Q: The target is the UPF0173 metal-dependent hydrolase Igni_1254 from Ignicoccus hospitalis.

Target sequence: MTTVKLTYFGHSAFHVEVDGVGIAIDPWITNPLSKTTLEDYLKNFKTDLVVITHAHEDHIGDALEIMRRTGAKFFSIHEIYVDLTQKGFQGIGANIGGPAKLDDVAPGLGIALTPATHSSYDKGVPTGAIIFKDGKALVYHAGDTGLFAEMQFIGELYAPKVALLPIGGHYTMDIEQALLATKLLRPEVVVPMHYNTFPPIRADPNEFKQKVESAGLAKVRVMEPGETVTFEF

Starting binder: MPYFDDNGNFVFDLDDPDERIRLRNILFQAEHGRAITSEELRRWKRETGGRPDAISLEEVQAAYRKVMRRYLGDDFQ

Predicted structure:
């Protein structure tokens, strides 16, 4: 049994605690949907690692300030790693592939970067991230992505327990694409993200929930910003 | 939760205390170019009872757009 505490801050910002190890992902804590100040985040959440899926400002968010305040390392694709280490931050660079073994951060921790069909300026390719503990795929954060066929391989090989999927459309998957993504990824739980932050990405998360659950594909947890959910896997 | 009205305005439900905090955070960011601190938010709550001053819908939208331009680009409408 592995305990996963998942906290949503709005947009694509999450904190994932895996057996006491704190991982921030795309931590725009101070987004317009959030009721959590950065100070409250720092007070209430341990940050051992900051994962950055791609270089857009609404995903980098508050990561640099979090790292300044906590000393946490980041984890990212190589080109973001080069950029941030040149700015004096410490981190771990990777690329799309099998899990990087992060035992120096925490015993049994692994993270694999996945494809994402999006953009990331000139800072490498956009990615998603799968968090592993002791070889178990626990949380897949898709980053910003359209639907892509290789999601079926992520499902077949890893079937991450929780999938965090954009549903807002326009720049990412919409509800219909995320429904098919859920089928391909084979998670136990899906959490919709990246919606209702600005007008082009309006979406009804309860419509997504109804469609996914009616099709028997997964349970959907529509999280409010500031909400924490605990899973046992 | 905030929502977009029929005219595309980002609207807060001010009967909800959490919504008042979200609005305060946006107004502060627009005015100061940085996120509000926990101490500043607590002070605001003490001094105002957690209730924003009267502010027009147009002023809220201007603040929201100003903040969002930092993250989505200068031409965000």
């Amino acid at each position: 049994m592995t305990t996963v505490k998942l906290t949503y801050f709005g947009h694509s910002a999450f904190h994932v605690e895996v057996d006491g190890v704190g991982i921030a992902i795309d931590p725009w804590i101070t987004n317009p949907l959030s009721k959590t100040t950065l100070e409250d985040y720092l007070k209430n959440f341990k940050t051992d690692l900051v994962v950055i899926t791609h270089a857009h400002e609404d995903h980098i968010g508050d990561a640099l300030e979090i790292m300044r305040r906590t000393g946490a390392k980041f984890f990212s694709i190589h080109e973001i790693y080069v950029d941030l280490t040149q700015k004096g931050f410490q981190g771990i660079g990777a690329n799309i592939g099998g899990p990087a073994k992060l035992d120096d951060v925490a015993p049994g921790l692994g993270i694999a970067l996945t494809p994402a069909t999006h953009s990331s300026y000139d800072k490498g390719v956009p990615t998603g991230a799968i968090i592993f503990k002791d070889g178990k795929a626990l949380v897949y954060h898709a980053g910003d992505t359209g639907l892509f066929a290789e999601m079926q391989f992520i499902g077949e090989l890893y079937a991450p327990k929780v999938a965090l999927l954009p549903i807002g459309g326009h720049y990412t998957m919409d509800i219909e694409q995320a429904l098919l993504a859920t089928k391909l990824l084979r998670p136990e739980v899906v959490v919709p993200m990246h919606y209702n932050t600005f007008p082009p990405i309006r979406a009804d998360p309860n419509e997504f929930k109804q469609k996914v659950e009616s099709a028997g594909l997964a349970k959907v947890r529509v999280m409010e910003p500031g909400e924490t959910v605990t899973f046992e896997f | 939760m905030p929502y977009f009205d029929d005219n595309g305005n980002f609207v807060f439900d001010l009967d909800d205390p959490d919504e008042r905090i979200r609005l305060r955070n946006i107004l502060f960011q627009a005015e100061h170019g940085r996120a509000i601190t926990s101490e500043e938010l607590r002070r605001w709550k003490r001094e105002t009872g957690g209730r924003p001053d009267a502010i027009s819908l147009e002023e809220v939208q201007a603040a929201y757009r100003k903040v969002m331009r930092r993250y989505l680009g200068d031409d965000f409408q």

A: All structures and binding outcomes discussed here are a model's predictions, not measurements.

Q: What does S38L do, in the binder's second helix?

A: Computed binding goes down sharply. The serine hydrogen-bonds to target T37 and D40, including the D40 backbone. A leucine side chain cannot make those bonds, a likely cause, though the model cannot place this candidate reliably. The starting binder remains the working design.

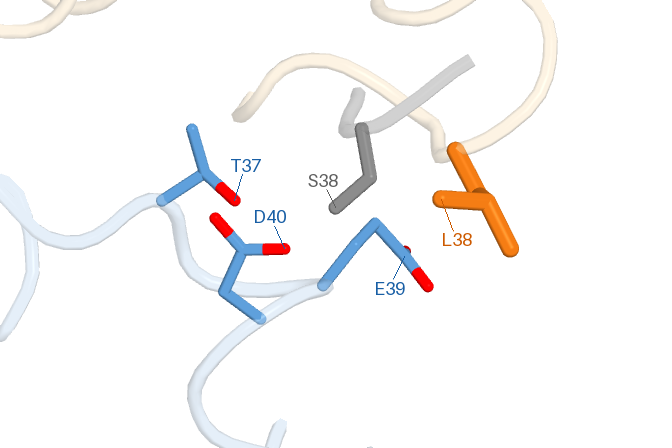
Binder S38L, with the old side chain in gray, the new one in orange, and target T37, E39 and D40 in blue. Each close-up shows one of several predicted models, with close polar atoms joined by dashes; some don't hold up in repeat predictions, and the text doesn't count them.

Q: And R22Q, in the first helix?

A: It is probably less likely to bind, by the model, and is not kept. Glutamine preserves the hydrogen bond to the target's L33 backbone and the contact with K35, but lacks arginine's packing against L33 and S34.

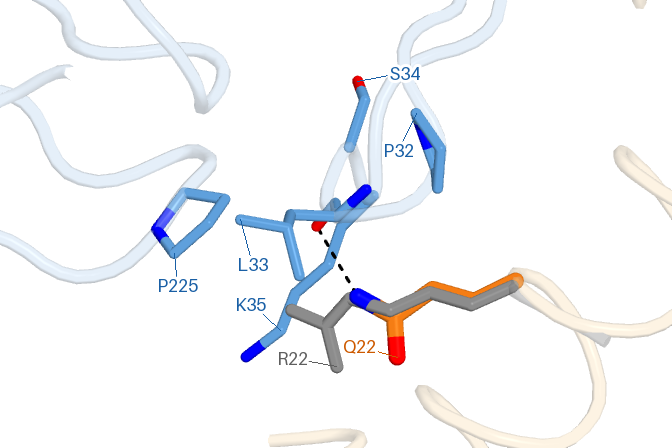
Binder R22Q beside target L33, S34 and K35.

Q: What about D18F, in the same helix?

A: This mutation is predicted to diminish binding greatly, so aspartate stays. It forms a salt bridge with target K35, which phenylalanine cannot do. The lost charge pairing may be responsible, but no dependable bound structure emerges.

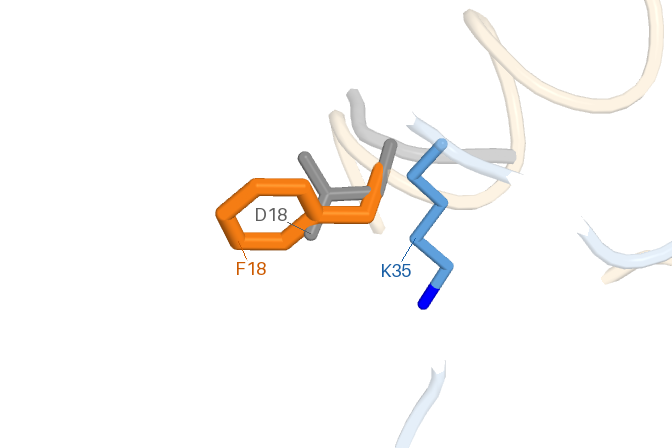
Binder D18F with target K35.

Q: How does N25M fare, further along that helix?

A: Computed binding goes up, and N25M enters the working design. Asparagine only grazes target S34 and K35, whereas methionine rests against K35 and T37. Its longer, nonpolar side chain plausibly fits the carbon-rich parts of these polar residues.

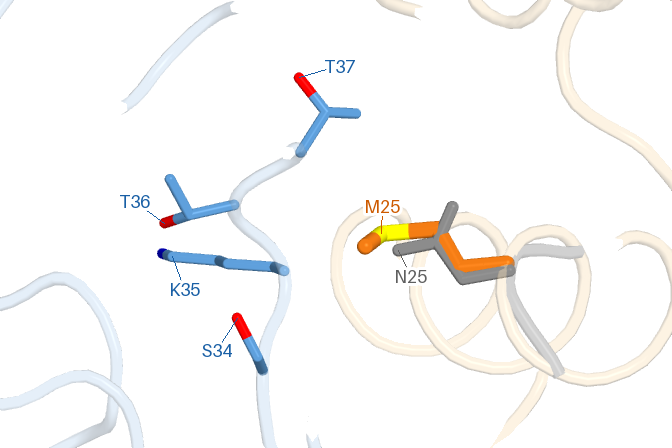
Binder N25M alongside target S34, K35, T36 and T37.

Q: With that methionine present, what does R22Q do?

A: The candidate is less likely to bind, by the model, so arginine stays. Again the backbone hydrogen bond survives while packing against target L33 and S34 disappears. That packing seems to outweigh the cost of arginine's positive charge lying near target K35.

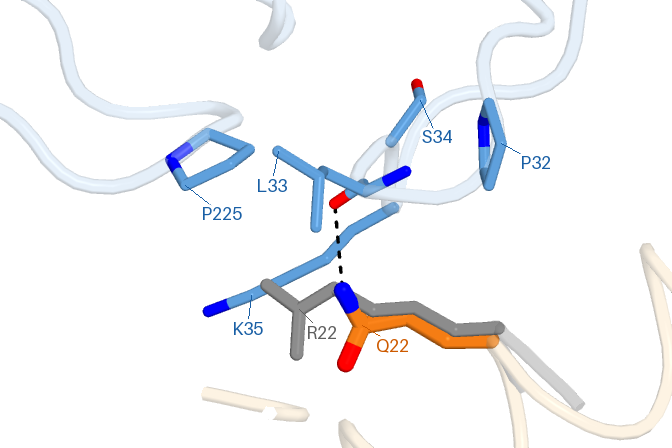
Binder R22Q near target P32, L33, S34 and K35.

Q: What happens with D53P, in a binder loop?

A: It is predicted to boost binding slightly and is carried forward. Neither residue has a lasting contact with the target, so the interface offers no explanation. Proline might help by stiffening the loop.

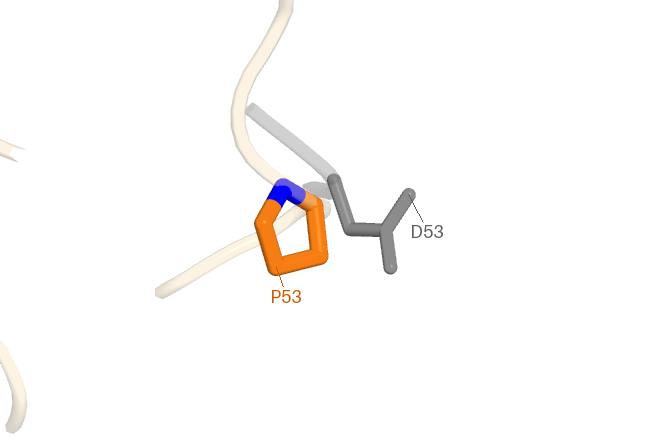
Binder D53P, with no target residue near enough to draw.

Q: Suppose M25N restores the first helix's asparagine?

A: Computed binding goes down steeply, so methionine stays. In the working design it lies against target K35, T36 and T37, while asparagine merely brushes S34 and T37. Binder I21 also loses contact with target K35, suggesting that methionine helps seat the helix.

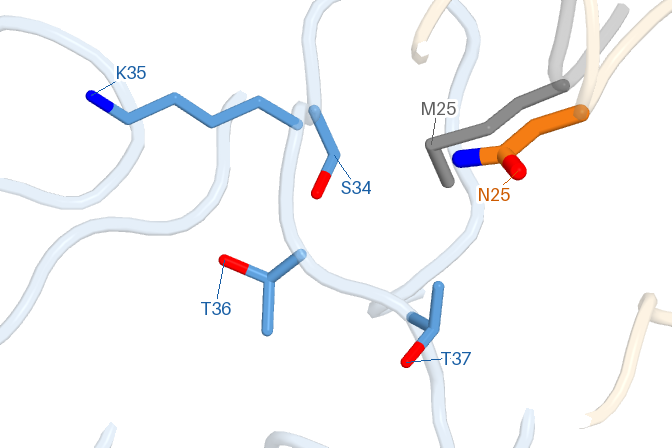
Binder M25N alongside target S34, K35, T36 and T37.

Q: What about T37R, in the binder loop before the second helix?

A: Computed binding is essentially unchanged, and threonine stays. Both side chains touch target E39. Despite its opposite charge, arginine shows no salt bridge with that glutamate.

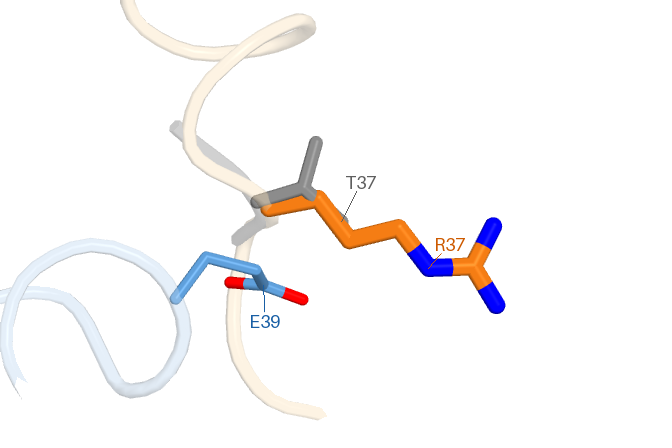
Binder T37R with target E39.

Q: And Y64F, in the third helix?

A: The mutation is predicted to diminish binding and is dropped. Phenylalanine still meets target P32 and adds F198, but loses tyrosine's hydrogen bond to the target's T197 backbone. The hydroxyl appears to be worth more than the added packing.

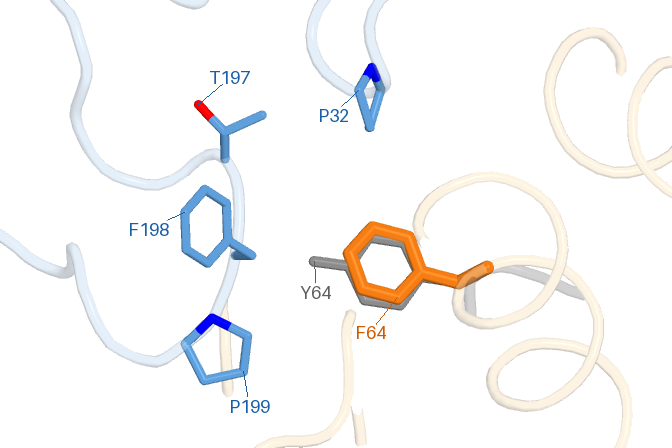
Binder Y64F among target P32, T197, F198 and P199.

Q: How does the binder respond to S38R?

A: It is less likely to bind, by the model, so serine stays. Arginine gains a salt bridge with target D40, but loses serine's hydrogen bonds and sits near the target's positive K43. The new charge pairing apparently cannot cover those costs.

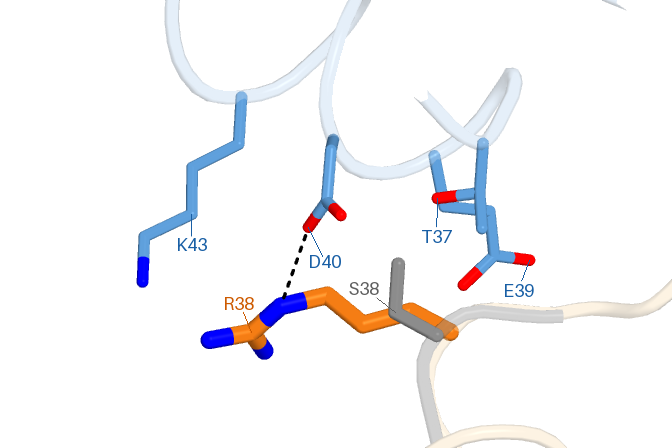
Binder S38R with target T37, E39, D40 and K43.

Q: What if R22Q comes with the loop mutations D15N and T37S?

A: Computed binding goes down, and none is kept. Binder position 15 has no stable target contact either way, glutamine again gives up packing against target L33 and S34, and the new serine scarcely reaches target E39. R22Q's earlier results make it a suspect, but this candidate cannot separate the three.

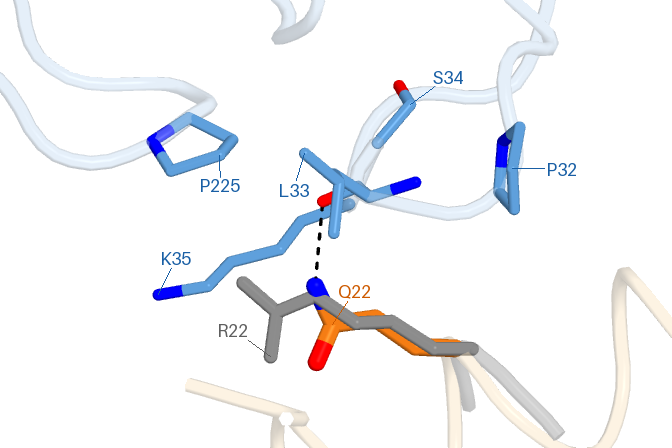
Binder R22Q next to target L33, S34 and K35.

Q: What does Y71F do, in the third helix?

A: By the model, this candidate is less likely to bind, and tyrosine stays. Both rings lie against target W28, E57 and D58, so the contacts do not explain the difference. The hydroxyl may suit the acidic surroundings.

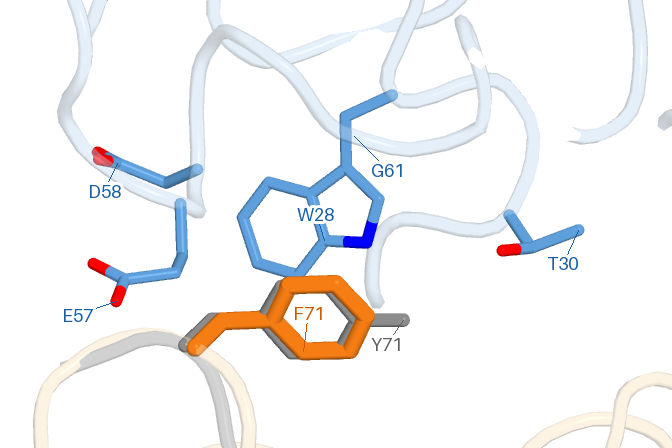
Binder Y71F with target W28, E57 and D58.

Q: And S38Y?

A: Computed binding goes down a long way, and the mutation is discarded. Tyrosine leans on target E39 and D40 without reproducing serine's hydrogen bonds. Together with leucine and arginine, it suggests that this position needs a hydroxyl on a short side chain.

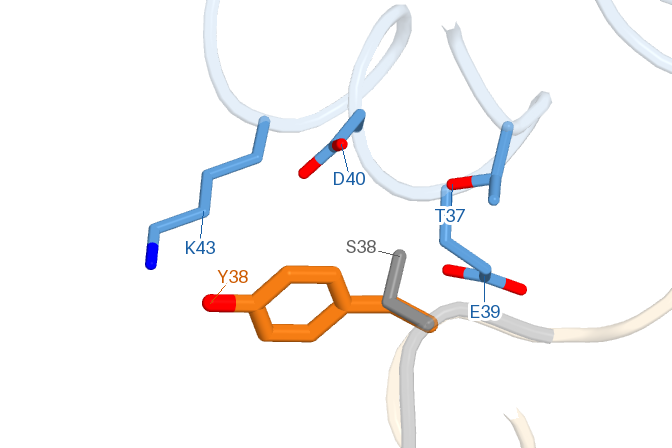
Binder S38Y with target T37, E39, D40 and K43.

Q: What comes of E19D in the first helix, with L57D and E59Q in the third?

A: Together they are predicted to boost binding, and all three join the working design. None of these positions consistently touches the target before or after. The contacts leave the gain unexplained, and no single mutation can take the credit.

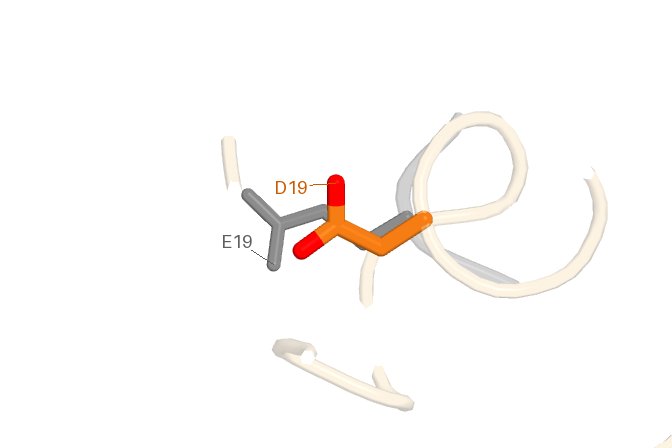
Binder E19D, with no target residue close enough to show.

Q: How about Q29E, in the first helix?

A: Computed binding goes down, so glutamine stays. Either residue only skims target T30, leaving no clear cause in the contacts. The added negative charge may be unwelcome there.

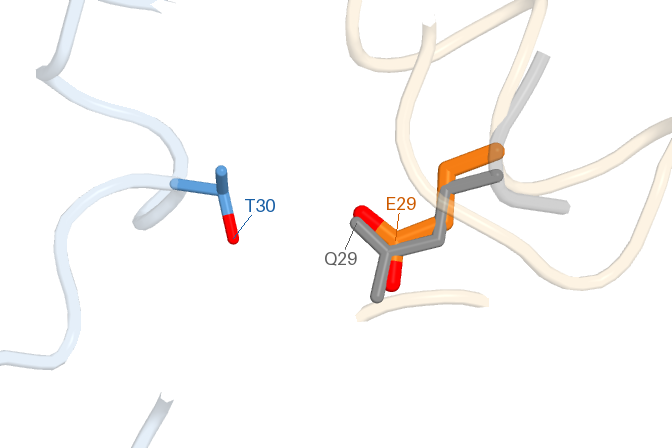
Binder Q29E beside target T30.

Q: What about F4D in the first strand, I36N in a loop, and Y71R?

A: This candidate is far less likely to bind, by the model, and is set aside. The aspartate gains a salt bridge with target R202 but loses phenylalanine's packing against N196 and F198. The arginine gives up target D58 for a salt bridge with D62 and a hydrogen bond to the G61 backbone. Binder position 36 stays peripheral, while binder R22 loses target S34 and K35. Lost aromatic packing may outweigh the new polar bonds, though the mutations' shares are unknown.

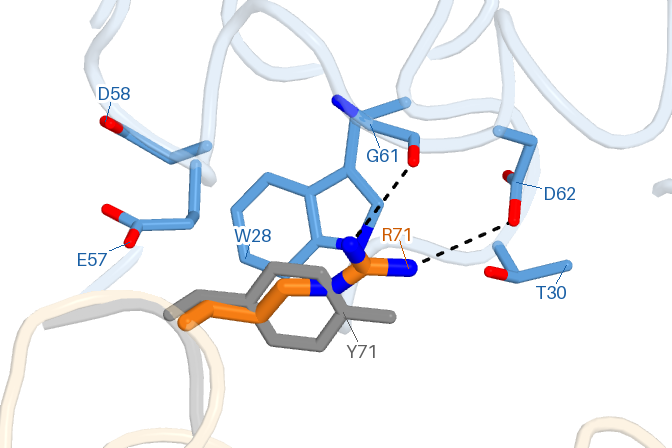
Binder Y71R among target W28, E57, D58, G61 and D62.

Q: And F4Q and F10V, in the two strands, along with I36R?

A: The combination is predicted to diminish binding severely and is not adopted. In the working design, binder F4 covers target N196, F198, P199 and R202, binder F10 covers target P32 and L33, and binder I36 makes little contact. Removing both rings could undo much of that packing, but this candidate's placement is too uncertain to tell.

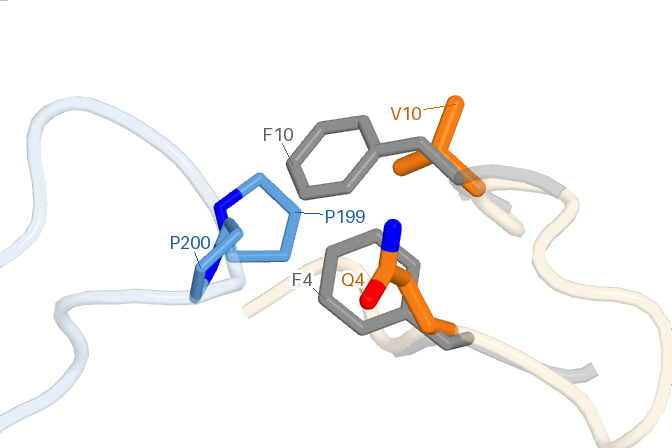
Binder F4Q and F10V near target P199 and P200, with the old binder overlaid on the new pose.

Q: Which design comes out best overall?

A: The working design carrying E19D, N25M, D53P, L57D and E59Q. It is far more likely to bind than the start, by the model, and its interface is predicted with confidence.

Final binder: MPYFDDNGNFVFDLDDPDDRIRLRMILFQAEHGRAITSEELRRWKRETGGRPPAISDEQVQAAYRKVMRRYLGDDFQ

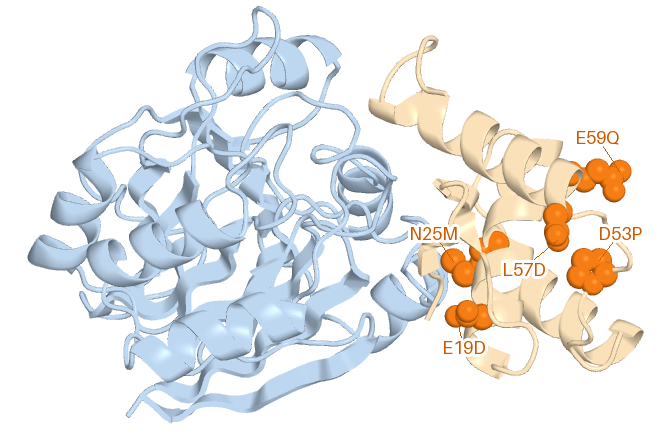
The whole final complex, with the target pale blue, the binder pale orange, and side chains that differ from the start as orange spheres.

Q: What does this target want from a binder?

A: The predictions favor a helix fitted to the target loop from P32 to T37. Binder D18 supplies a negative charge for target K35, binder R22 a long side chain along target L33 and S34, and binder M25 nonpolar packing against target K35 and T37. Nearby, binder S38 offers a small hydrogen-bonding group to target T37 and D40.

They also favor tyrosine over phenylalanine at binder Y64, which reaches the target's T197 backbone, and at binder Y71, beside target W28, E57 and D58. Aromatic rings appear preferable at binder F4 and F10, though that evidence comes only from combined mutations. Binder M68, L72 and F76 add nonpolar contacts around target F198, but no candidate tests them.

The predictions argue against bulk at binder position 38, shorter polar residues at 22 and 25, phenylalanine at 18 and glutamate at 29. They give no support to trading existing hydrogen bonds or aromatic packing for a new salt bridge.